# Editing a minibinder against the methyltransferase RsmD

The starting design is a helical minibinder of 71 residues with no reliably predicted position on its target, the 16S rRNA (guanine(966)-N(2))-methyltransferase RsmD from a Geminicoccaceae bacterium. Every structure and outcome here is computed, and nothing about binding has been measured.

Target sequence: MTAPRIIAGRLKNRRVKVPEGNLIRPTAERMREALFSILGAEIEGARFLDLFAGSGAIGLEALSRGASTATFVEQDPAALAALRDTIRRLGVEREARVIGRDARNLGHAHDVFDLVYADPPYRSGLHATTLDGLRQGGWIDGNSLCVTERAAEEEVASCAGFMLVDDRRYGAGCVSFYRLI

Starting design: SDERIERLFEANREQMLLAVRSKGPPQLERNIEKLARAAGSDRLRAYLRRRRDEDPELREVKERFLAVAAR

Computed backbone of the complex, before any changes:
């Protein structure tokens, strides 16, 4: 598997450094393309939060397409190193923030985010907990859109305080879209 | 597709029940409108309103709320 590429925007075709042992499936690129097509104009000027960031491909795509900032939450040291290296090589240090933290324990936010992407480990059962942490910690407000990724075989989560506004399948994965009630 | 719209209803059904129980039918209507607007779908709006009226549990919770509010 090759390193993921930025699909569109000012960083189009730039490669994202993959943490040691991490593999990117072709379905993930298709999902990223579909996701950002759906998000459309909401990306421009948005404050983007990439939870469980991994390589940061999602948050970097958002920056490429016109997000004003992208904040990346990741705790794995190898992933953090790769992510920081990619941010430097792409020249986006002023727009990108990296938080070396467990996304399951975010604490209180200093900023509210317009768009959030959460891709926790498959079958972890973390979607509702993650969304609840965003709400309780002040990471989102009534204008925010939260997107989760799951394996296609997992049931879509019902999350207290949120409404599910869309759910889309792309091969082996699904993305679900939530807003506060 | 109709299947996707049905999944959206089923996944939100518990939240709809909570909205009626805690804040009453106007909150459910606001939630339906918010969801339909976010999805950009008049089909979804119509489907959710139909299920709002047809779903036995949603109807029961609405009736209980209105009975209490009338006291």
């Amino acid at each position: 598997m090759t390193a993921p590429r930025i699909i569109a925007g000012r960083l189009k075709n730039r490669r994202v450094k993959v943490p040691e042992g991490n593999l990117i499936r072709p379905t993930a690129e298709r999902m990223r393309e579909a996701l950002f097509s759906i998000l459309g104009a909401e990306i421009e000027g948005a404050r983007f939060l990439d939870l469980f960031a991994g390589s940061g491909a999602i948050g970097l795509e958002a920056l490429s397409r016109g997000a004003s900032t992208a904040t990346f939450v990741e705790q794995d040291p190898a992933a953090l190193a790769a992510l920081r290296d990619t941010i430097r090589r792409l020249g986006v240090e002023r727009e990108a923030r990296v938080i070396g933290r467990d996304a399951r324990n975010l604490g209180h936010a200093h900023d509210v985010f317009d768009l959030v992407y959460a891709d926790p480990p498959y079958r972890s059962g973390l979607h509702a907990t993650t969304l609840d942490g965003l709400r309780q910690g002040g990471w989102i407000d009534g204008n925010s859109l939260c997107v989760t990724e799951r394996a296609a075989e997992e049931e879509v989560a019902s999350c207290a305080g949120f409404m599910l506004v869309d759910d889309r399948r792309y091969g082996a994965g699904c993305v679900s879209f939530y807003r506060l009630i | 597709s109709d299947e996707r719209i049905e999944r959206l209803f089923e996944a939100n059904r518990e939240q709809m029940l909570l909205a009626v129980r805690s804040k009453g039918p106007p909150q459910l209507e606001r939630n339906i409108e918010k969801l339909a607007r976010a999805a950009g779908s008049d089909r979804l709006r119509a489907y959710l309103r139909r299920r709002r009226d047809e779903d036995p549990e949603l109807r029961e919770v609405k009736e209980r709320f209105l009975a209490v509010a009338a006291r």

Each design edits the running best, initially the starting binder, and is compared with it.

## 1. L35D

What happens when aspartate replaces Leu35 in the binder's second helix?

Prediction: L35D is disfavored by the calculation. A hydrophobic side chain becomes short and charged, but neither version docks reliably, so contacts cannot explain the result.

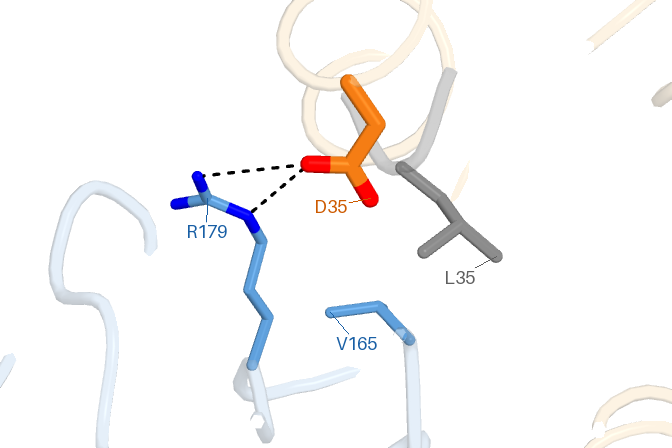
L35D near target Val165 and Arg179, with the earlier binder overlaid on the new pose, the old side chain gray, the new one orange and target residues blue. Dashes in these pictures mark polar contacts in a single prediction; only those that persist from model to model count as bonds in the text.

## 2. A38G

Does trimming binder Ala38 to glycine help?

Prediction: The calculation disfavors A38G. Glycine may loosen the second helix, though there is again no dependable interface to inspect.

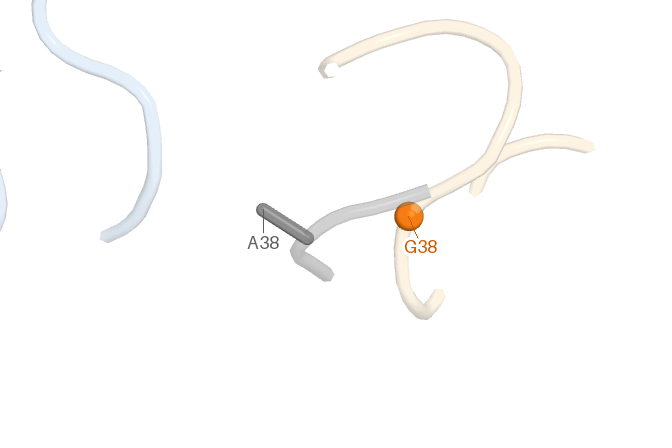
A38G, with the earlier binder overlaid on the new pose and no target residue near enough to draw.

## 3. N12Q

How does lengthening Asn12 to glutamine in the binder's first helix fare?

Prediction: N12Q is disfavored. The amide gains reach, but the binder's placement stays uncertain and the cause is unclear.

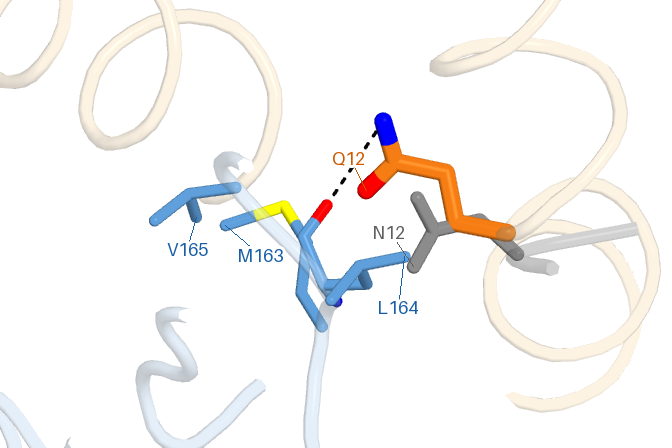
N12Q with target Met163, Leu164 and Val165.

## 4. N31M

What if Asn31, in the binder's second helix, becomes methionine?

Prediction: N31M is favored by the calculation and becomes the running best. The binder now takes a defined position, with Met31 against the target's strand residue Met163 and loop residue Ile181. A flexible, nonpolar side chain probably suits this hydrophobic pair better than a short amide.

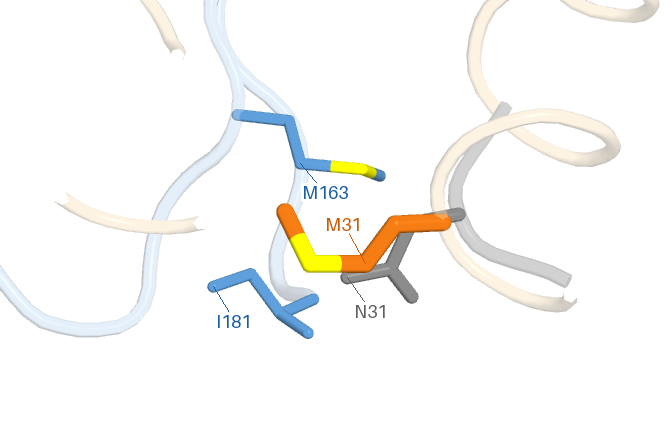
N31M with target Met163 and Ile181.

## 5. R4Q and K34F

How does the binder fare with glutamine for Arg4 in the first helix and phenylalanine for Lys34 in the second?

Prediction: R4Q with K34F is disfavored. Binder Arg4 forms a salt bridge with target Asp166 while lying near the like-charged Arg168; glutamine offers Asp166 only a hydrogen bond. Binder Lys34 touches target Met163 and hydrogen-bonds to the Leu180 backbone; phenylalanine gives up that bond and lies across Met163, Val165 and Arg179. Binder Leu35 and Ala38 also lose touch with target Val165. Either edit could be responsible.

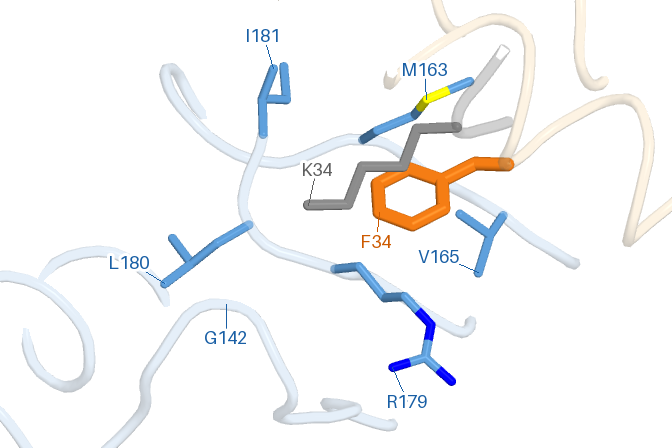
K34F with target Met163, Val165, Arg179, Leu180 and their neighbors.

## 6. A11G and K34F

What if K34F comes instead with glycine for Ala11 in the binder's first helix?

Prediction: A11G with K34F comes out about level, and the running best stays. Binder Phe34 makes the same contacts as before. Position 11 trades packing against target Leu164 for a backbone hydrogen bond to Ser158, while binder Met31 loses target Ile181. Gains and losses may cancel.

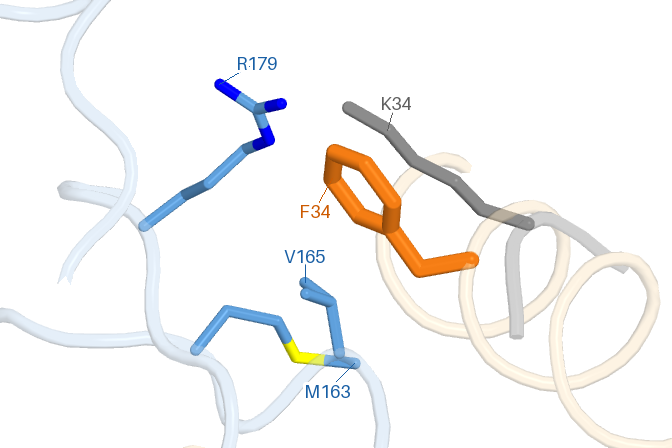
K34F near target Met163, Val165 and Arg179, with the earlier binder overlaid on the new pose.

## 7. Q15P

What does proline do in place of binder Gln15?

Prediction: The calculation disfavors Q15P. Gln15 rests against target Ala160 and Ile181 and hydrogen-bonds to the Gly161 backbone. With proline, the docking becomes uncertain, plausibly because it lacks the amide and distorts the first helix.

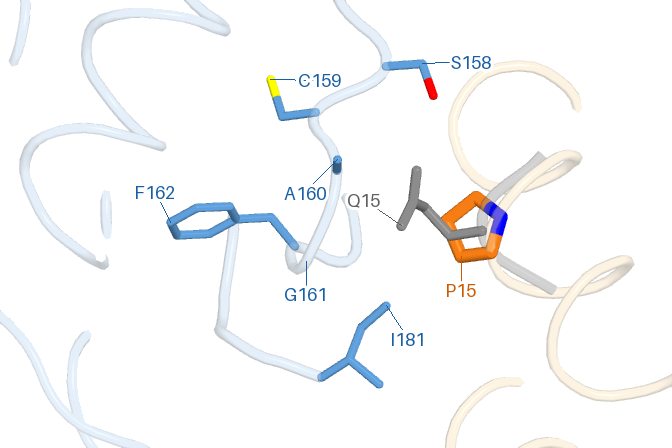
Q15P with target Ser158 through Phe162, and Ile181.

## 8. L8V and K34L

How do valine for binder Leu8 and leucine for Lys34 fare together?

Prediction: L8V with K34L is strongly disfavored. Leu8, in the first helix, lies against target Leu164 in the running best, whereas the edited binder has no settled position. Valine's shorter reach and lower helix propensity could matter, but its effect cannot be separated from that of K34L.

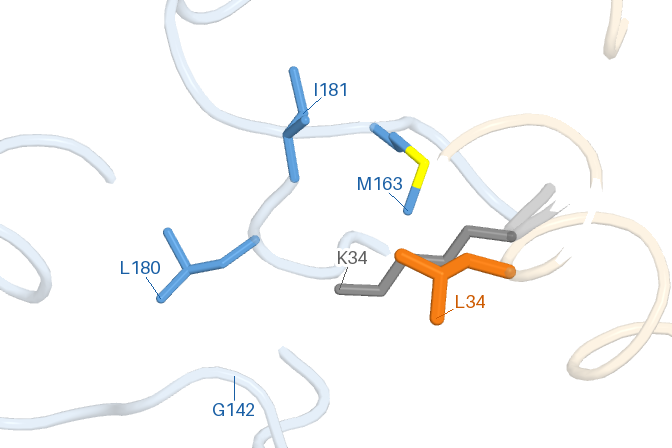
K34L with target Gly142, Met163, Leu180 and Ile181.

## 9. K34I and V68I

What follows when isoleucine replaces both Lys34 and Val68 of the binder?

Prediction: K34I with V68I is strongly favored, and both edits join N31M in the running best. Ile34 keeps the contact with target Met163 but lacks lysine's bond to Leu180. Binder Asn12 now touches target Met163, and binder Gln15 and Arg30 gain hydrogen bonds to the backbones of target Phe162 and Gly142, respectively. Position 68, in the fourth helix, has no lasting target contact either way, so K34I is the likelier cause, though this pair cannot establish that.

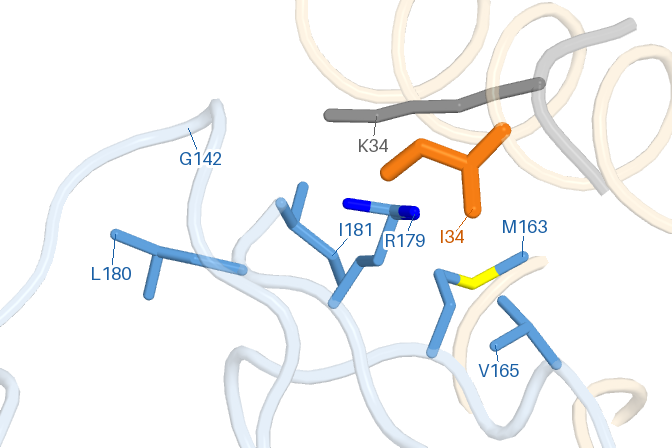
K34I with target Gly142, Met163, Val165 and Arg179 through Ile181.

## 10. M31N and I34K

What if binder positions 31 and 34 return to their starting residues?

Prediction: The calculation strongly disfavors M31N with I34K. Asn31 still touches target Met163 and finds other partners, but loses Ile181. Lys34 leaves Met163 and sits beside the target's positive Arg179, and binder Gln15 loses its bonds to the target backbone. Only V68I remains, so that edit alone does not account for the progress.

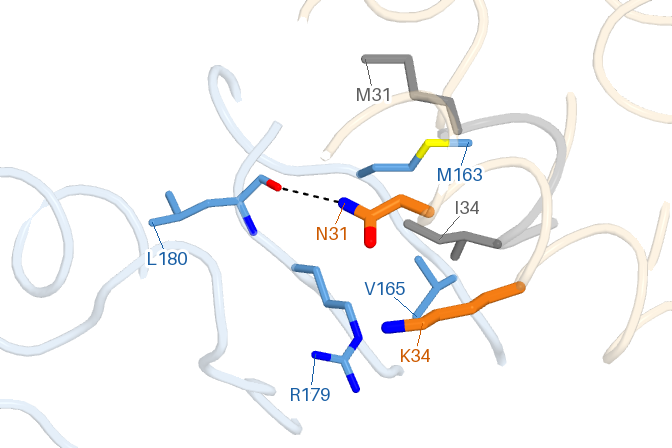
M31N and I34K near target Met163, Val165, Arg179 and Leu180, with the earlier binder overlaid on the new pose.

## 11. L35K

How does lysine fare in place of binder Leu35?

Prediction: L35K is disfavored by a wide margin. Leu35 leans on target Met163, and with lysine the binder has no reliable placement. As with aspartate earlier, a charge probably suits this position poorly.

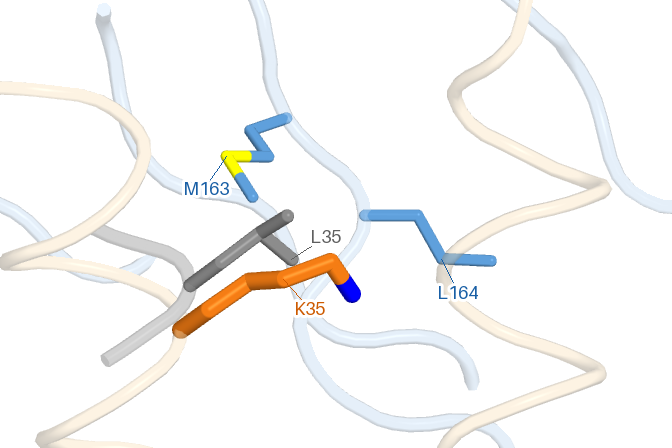
L35K with target Met163 and Leu164.

## 12. M31F and R37Q

What do phenylalanine for Met31 and glutamine for Arg37 do in the binder's second helix?

Prediction: M31F with R37Q is strongly disfavored. Phe31 touches target Met163 and Ile181 just as methionine does. Binder Arg37 lies near target Arg179, like charge beside like, while Gln37 makes no consistent contact. The contacts do not explain the drop; a rigid ring may fit less well, but neither edit is tested alone.

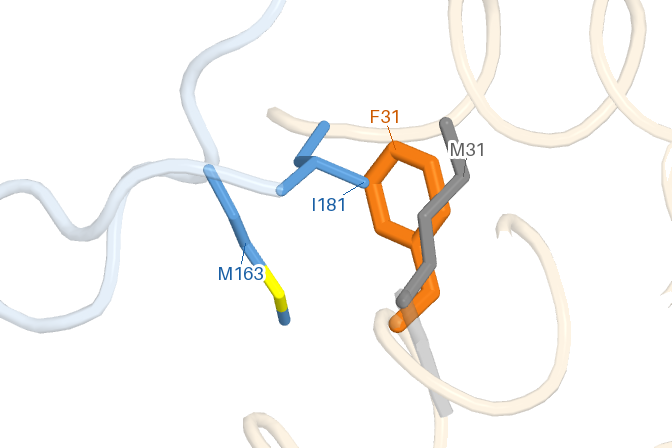
M31F with target Met163 and Ile181.

## 13. L8F

Does an aromatic ring in place of binder Leu8 help?

Prediction: The calculation disfavors L8F. Leucine touches target Leu164 and Val165, whereas phenylalanine keeps only Val165. Binder Asn12 also stops packing against target Leu164, as does binder Ala38 against target Val165, suggesting that the bulkier ring disturbs the fit along the strand.

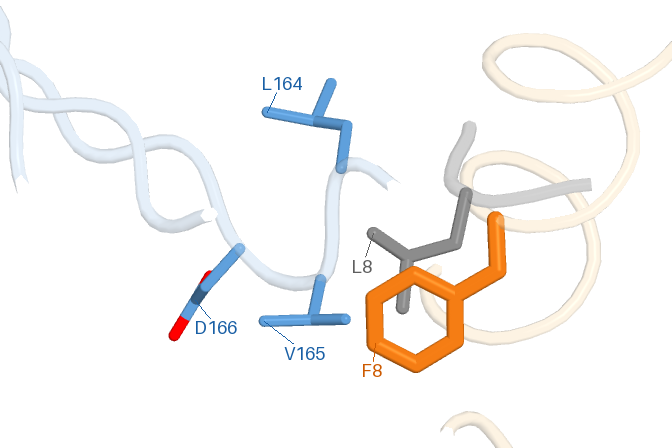
L8F with target Leu164, Val165 and Asp166.

## 14. R30L

What happens when Arg30, in the binder's second helix, becomes leucine?

Prediction: R30L is heavily disfavored. Both side chains touch target Ile181, but only arginine hydrogen-bonds to the backbones of target Gly142 and Leu180. Losing those bonds is the likely cost, since leucine has no side-chain donor.

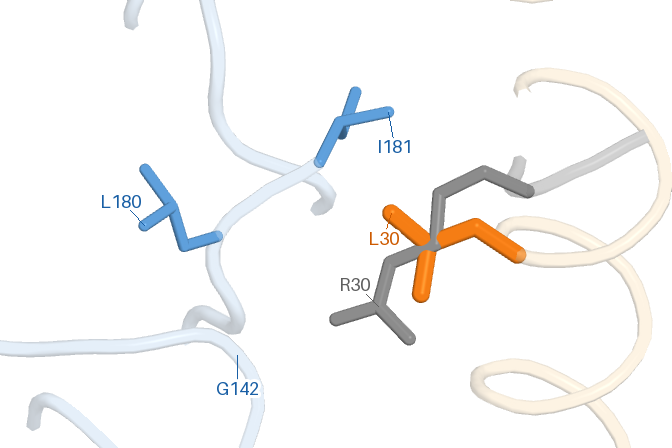
R30L with target Gly142, Leu180 and Ile181.

## 15. L8R and L35E

How does the binder fare with arginine for Leu8 and glutamate for Leu35?

Prediction: The calculation strongly disfavors L8R with L35E. Between them the leucines cover target Met163, Leu164 and Val165, and the edited binder no longer docks dependably. Charges are probably costly against this nonpolar stretch, although each edit's share is unknown.

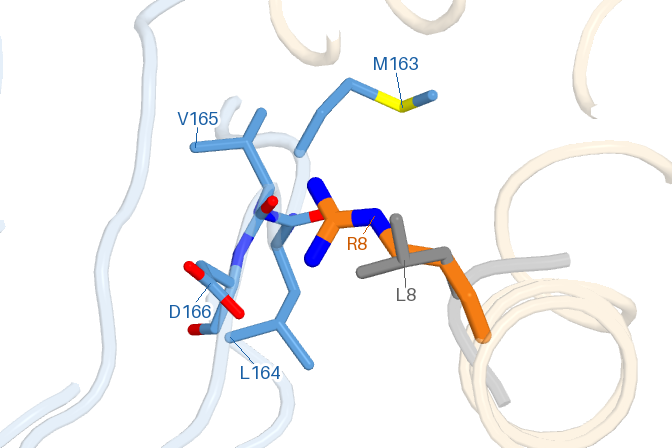
L8R near target Met163 through Asp166, with the variant overlaid on the earlier design's pose.

## 16. I34K

What if binder Ile34 alone returns to lysine?

Prediction: I34K is strongly disfavored. Lysine still touches target Met163 and adds Val165, but binder Arg30 loses its bonds to target Gly142 and Leu180 and its contact with Ile181. This isolates the value of Ile34, which may seat the helix so that Arg30 can reach its partners.

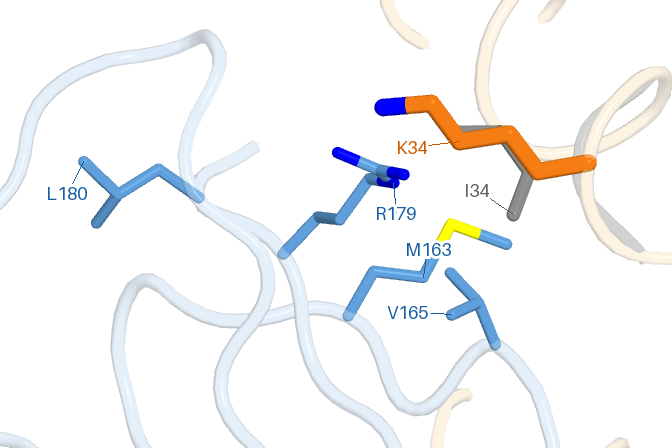
I34K near target Met163, Val165, Arg179 and Leu180, with the earlier binder overlaid on the new pose.

## 17. Q27L and I34K

What happens when I34K is paired with leucine for Gln27 in the binder's second helix?

Prediction: Q27L with I34K is also disfavored by a large margin. In the running best, Gln27 touches target Ile181 and Ile34 touches target Met163; after the edits, the placement is uncertain. Leucine does not rescue I34K, and its own effect is unknown.

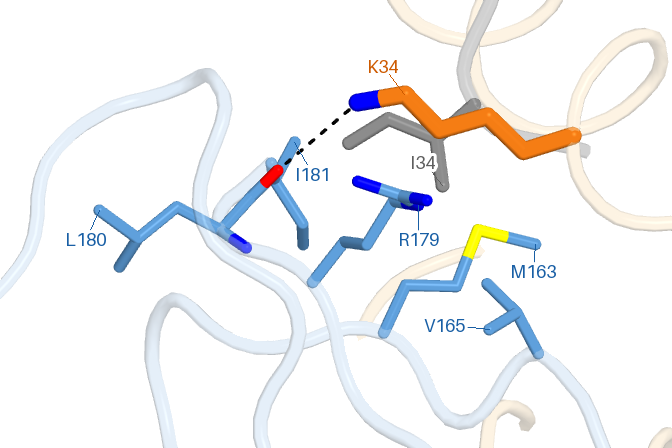
I34K with target Met163, Val165 and Arg179 through Ile181.

## 18. L18E

How does glutamate fare in place of Leu18 in the binder's first helix?

Prediction: L18E is favored by the calculation and becomes the running best. Neither side chain holds a lasting target contact. Binder Arg30 gains packing against target Gly142, and binder Ile34 and Arg37 against target Arg179, but the disfavored L8F shows those same gains, so they do not explain the result. Glutamate may simply suit a position away from the interface.

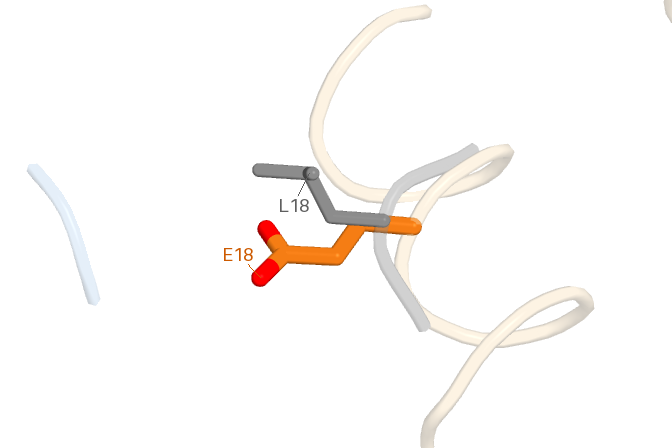
L18E, with no target residue near enough to draw.

## What this target wants from a binder

The overall best is design 18, carrying L18E, N31M, K34I and V68I. The calculation strongly favors it over the start and predicts its interface with confidence.

Final design: SDERIERLFEANREQMLEAVRSKGPPQLERMIEILARAAGSDRLRAYLRRRRDEDPELREVKERFLAIAAR

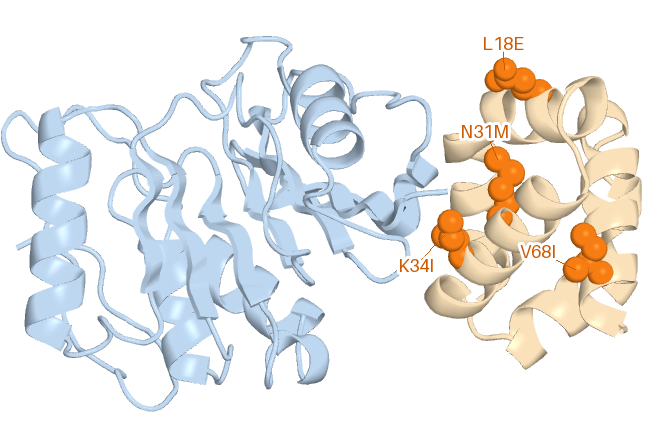
The whole final complex, with the target pale blue, the binder pale orange and the side chains that differ from the start as orange spheres.

The predictions favor two helices covering the hydrophobic patch formed by target Met163, Leu164, Val165 and Ile181. Flexible Met31 and branched Ile34 of the binder both reach Met163 and Ile181, and binder Leu35 adds to the cover on Met163. Single edits support each of these choices, as well as leucine over phenylalanine at binder position 8, against target Val165. The binder's small Ala11 and Ala38 fit against target Leu164 and Val165, respectively.

Around that patch, the predictions favor polar side chains that hydrogen-bond to the target backbone: binder Arg30 to Gly142 and Leu180, binder Gln15 to Gly161 and Phe162, and binder Asn12 to Leu164. Away from the interface, they prefer glutamate to leucine at position 18.

They argue against charge at binder position 35, lysine at 34, leucine at 30, proline at 15 and, on weaker structural evidence, glycine at 38 and glutamine at 12. Phenylalanine at 31 or 34 brings no predicted gain, though it appears only alongside other edits.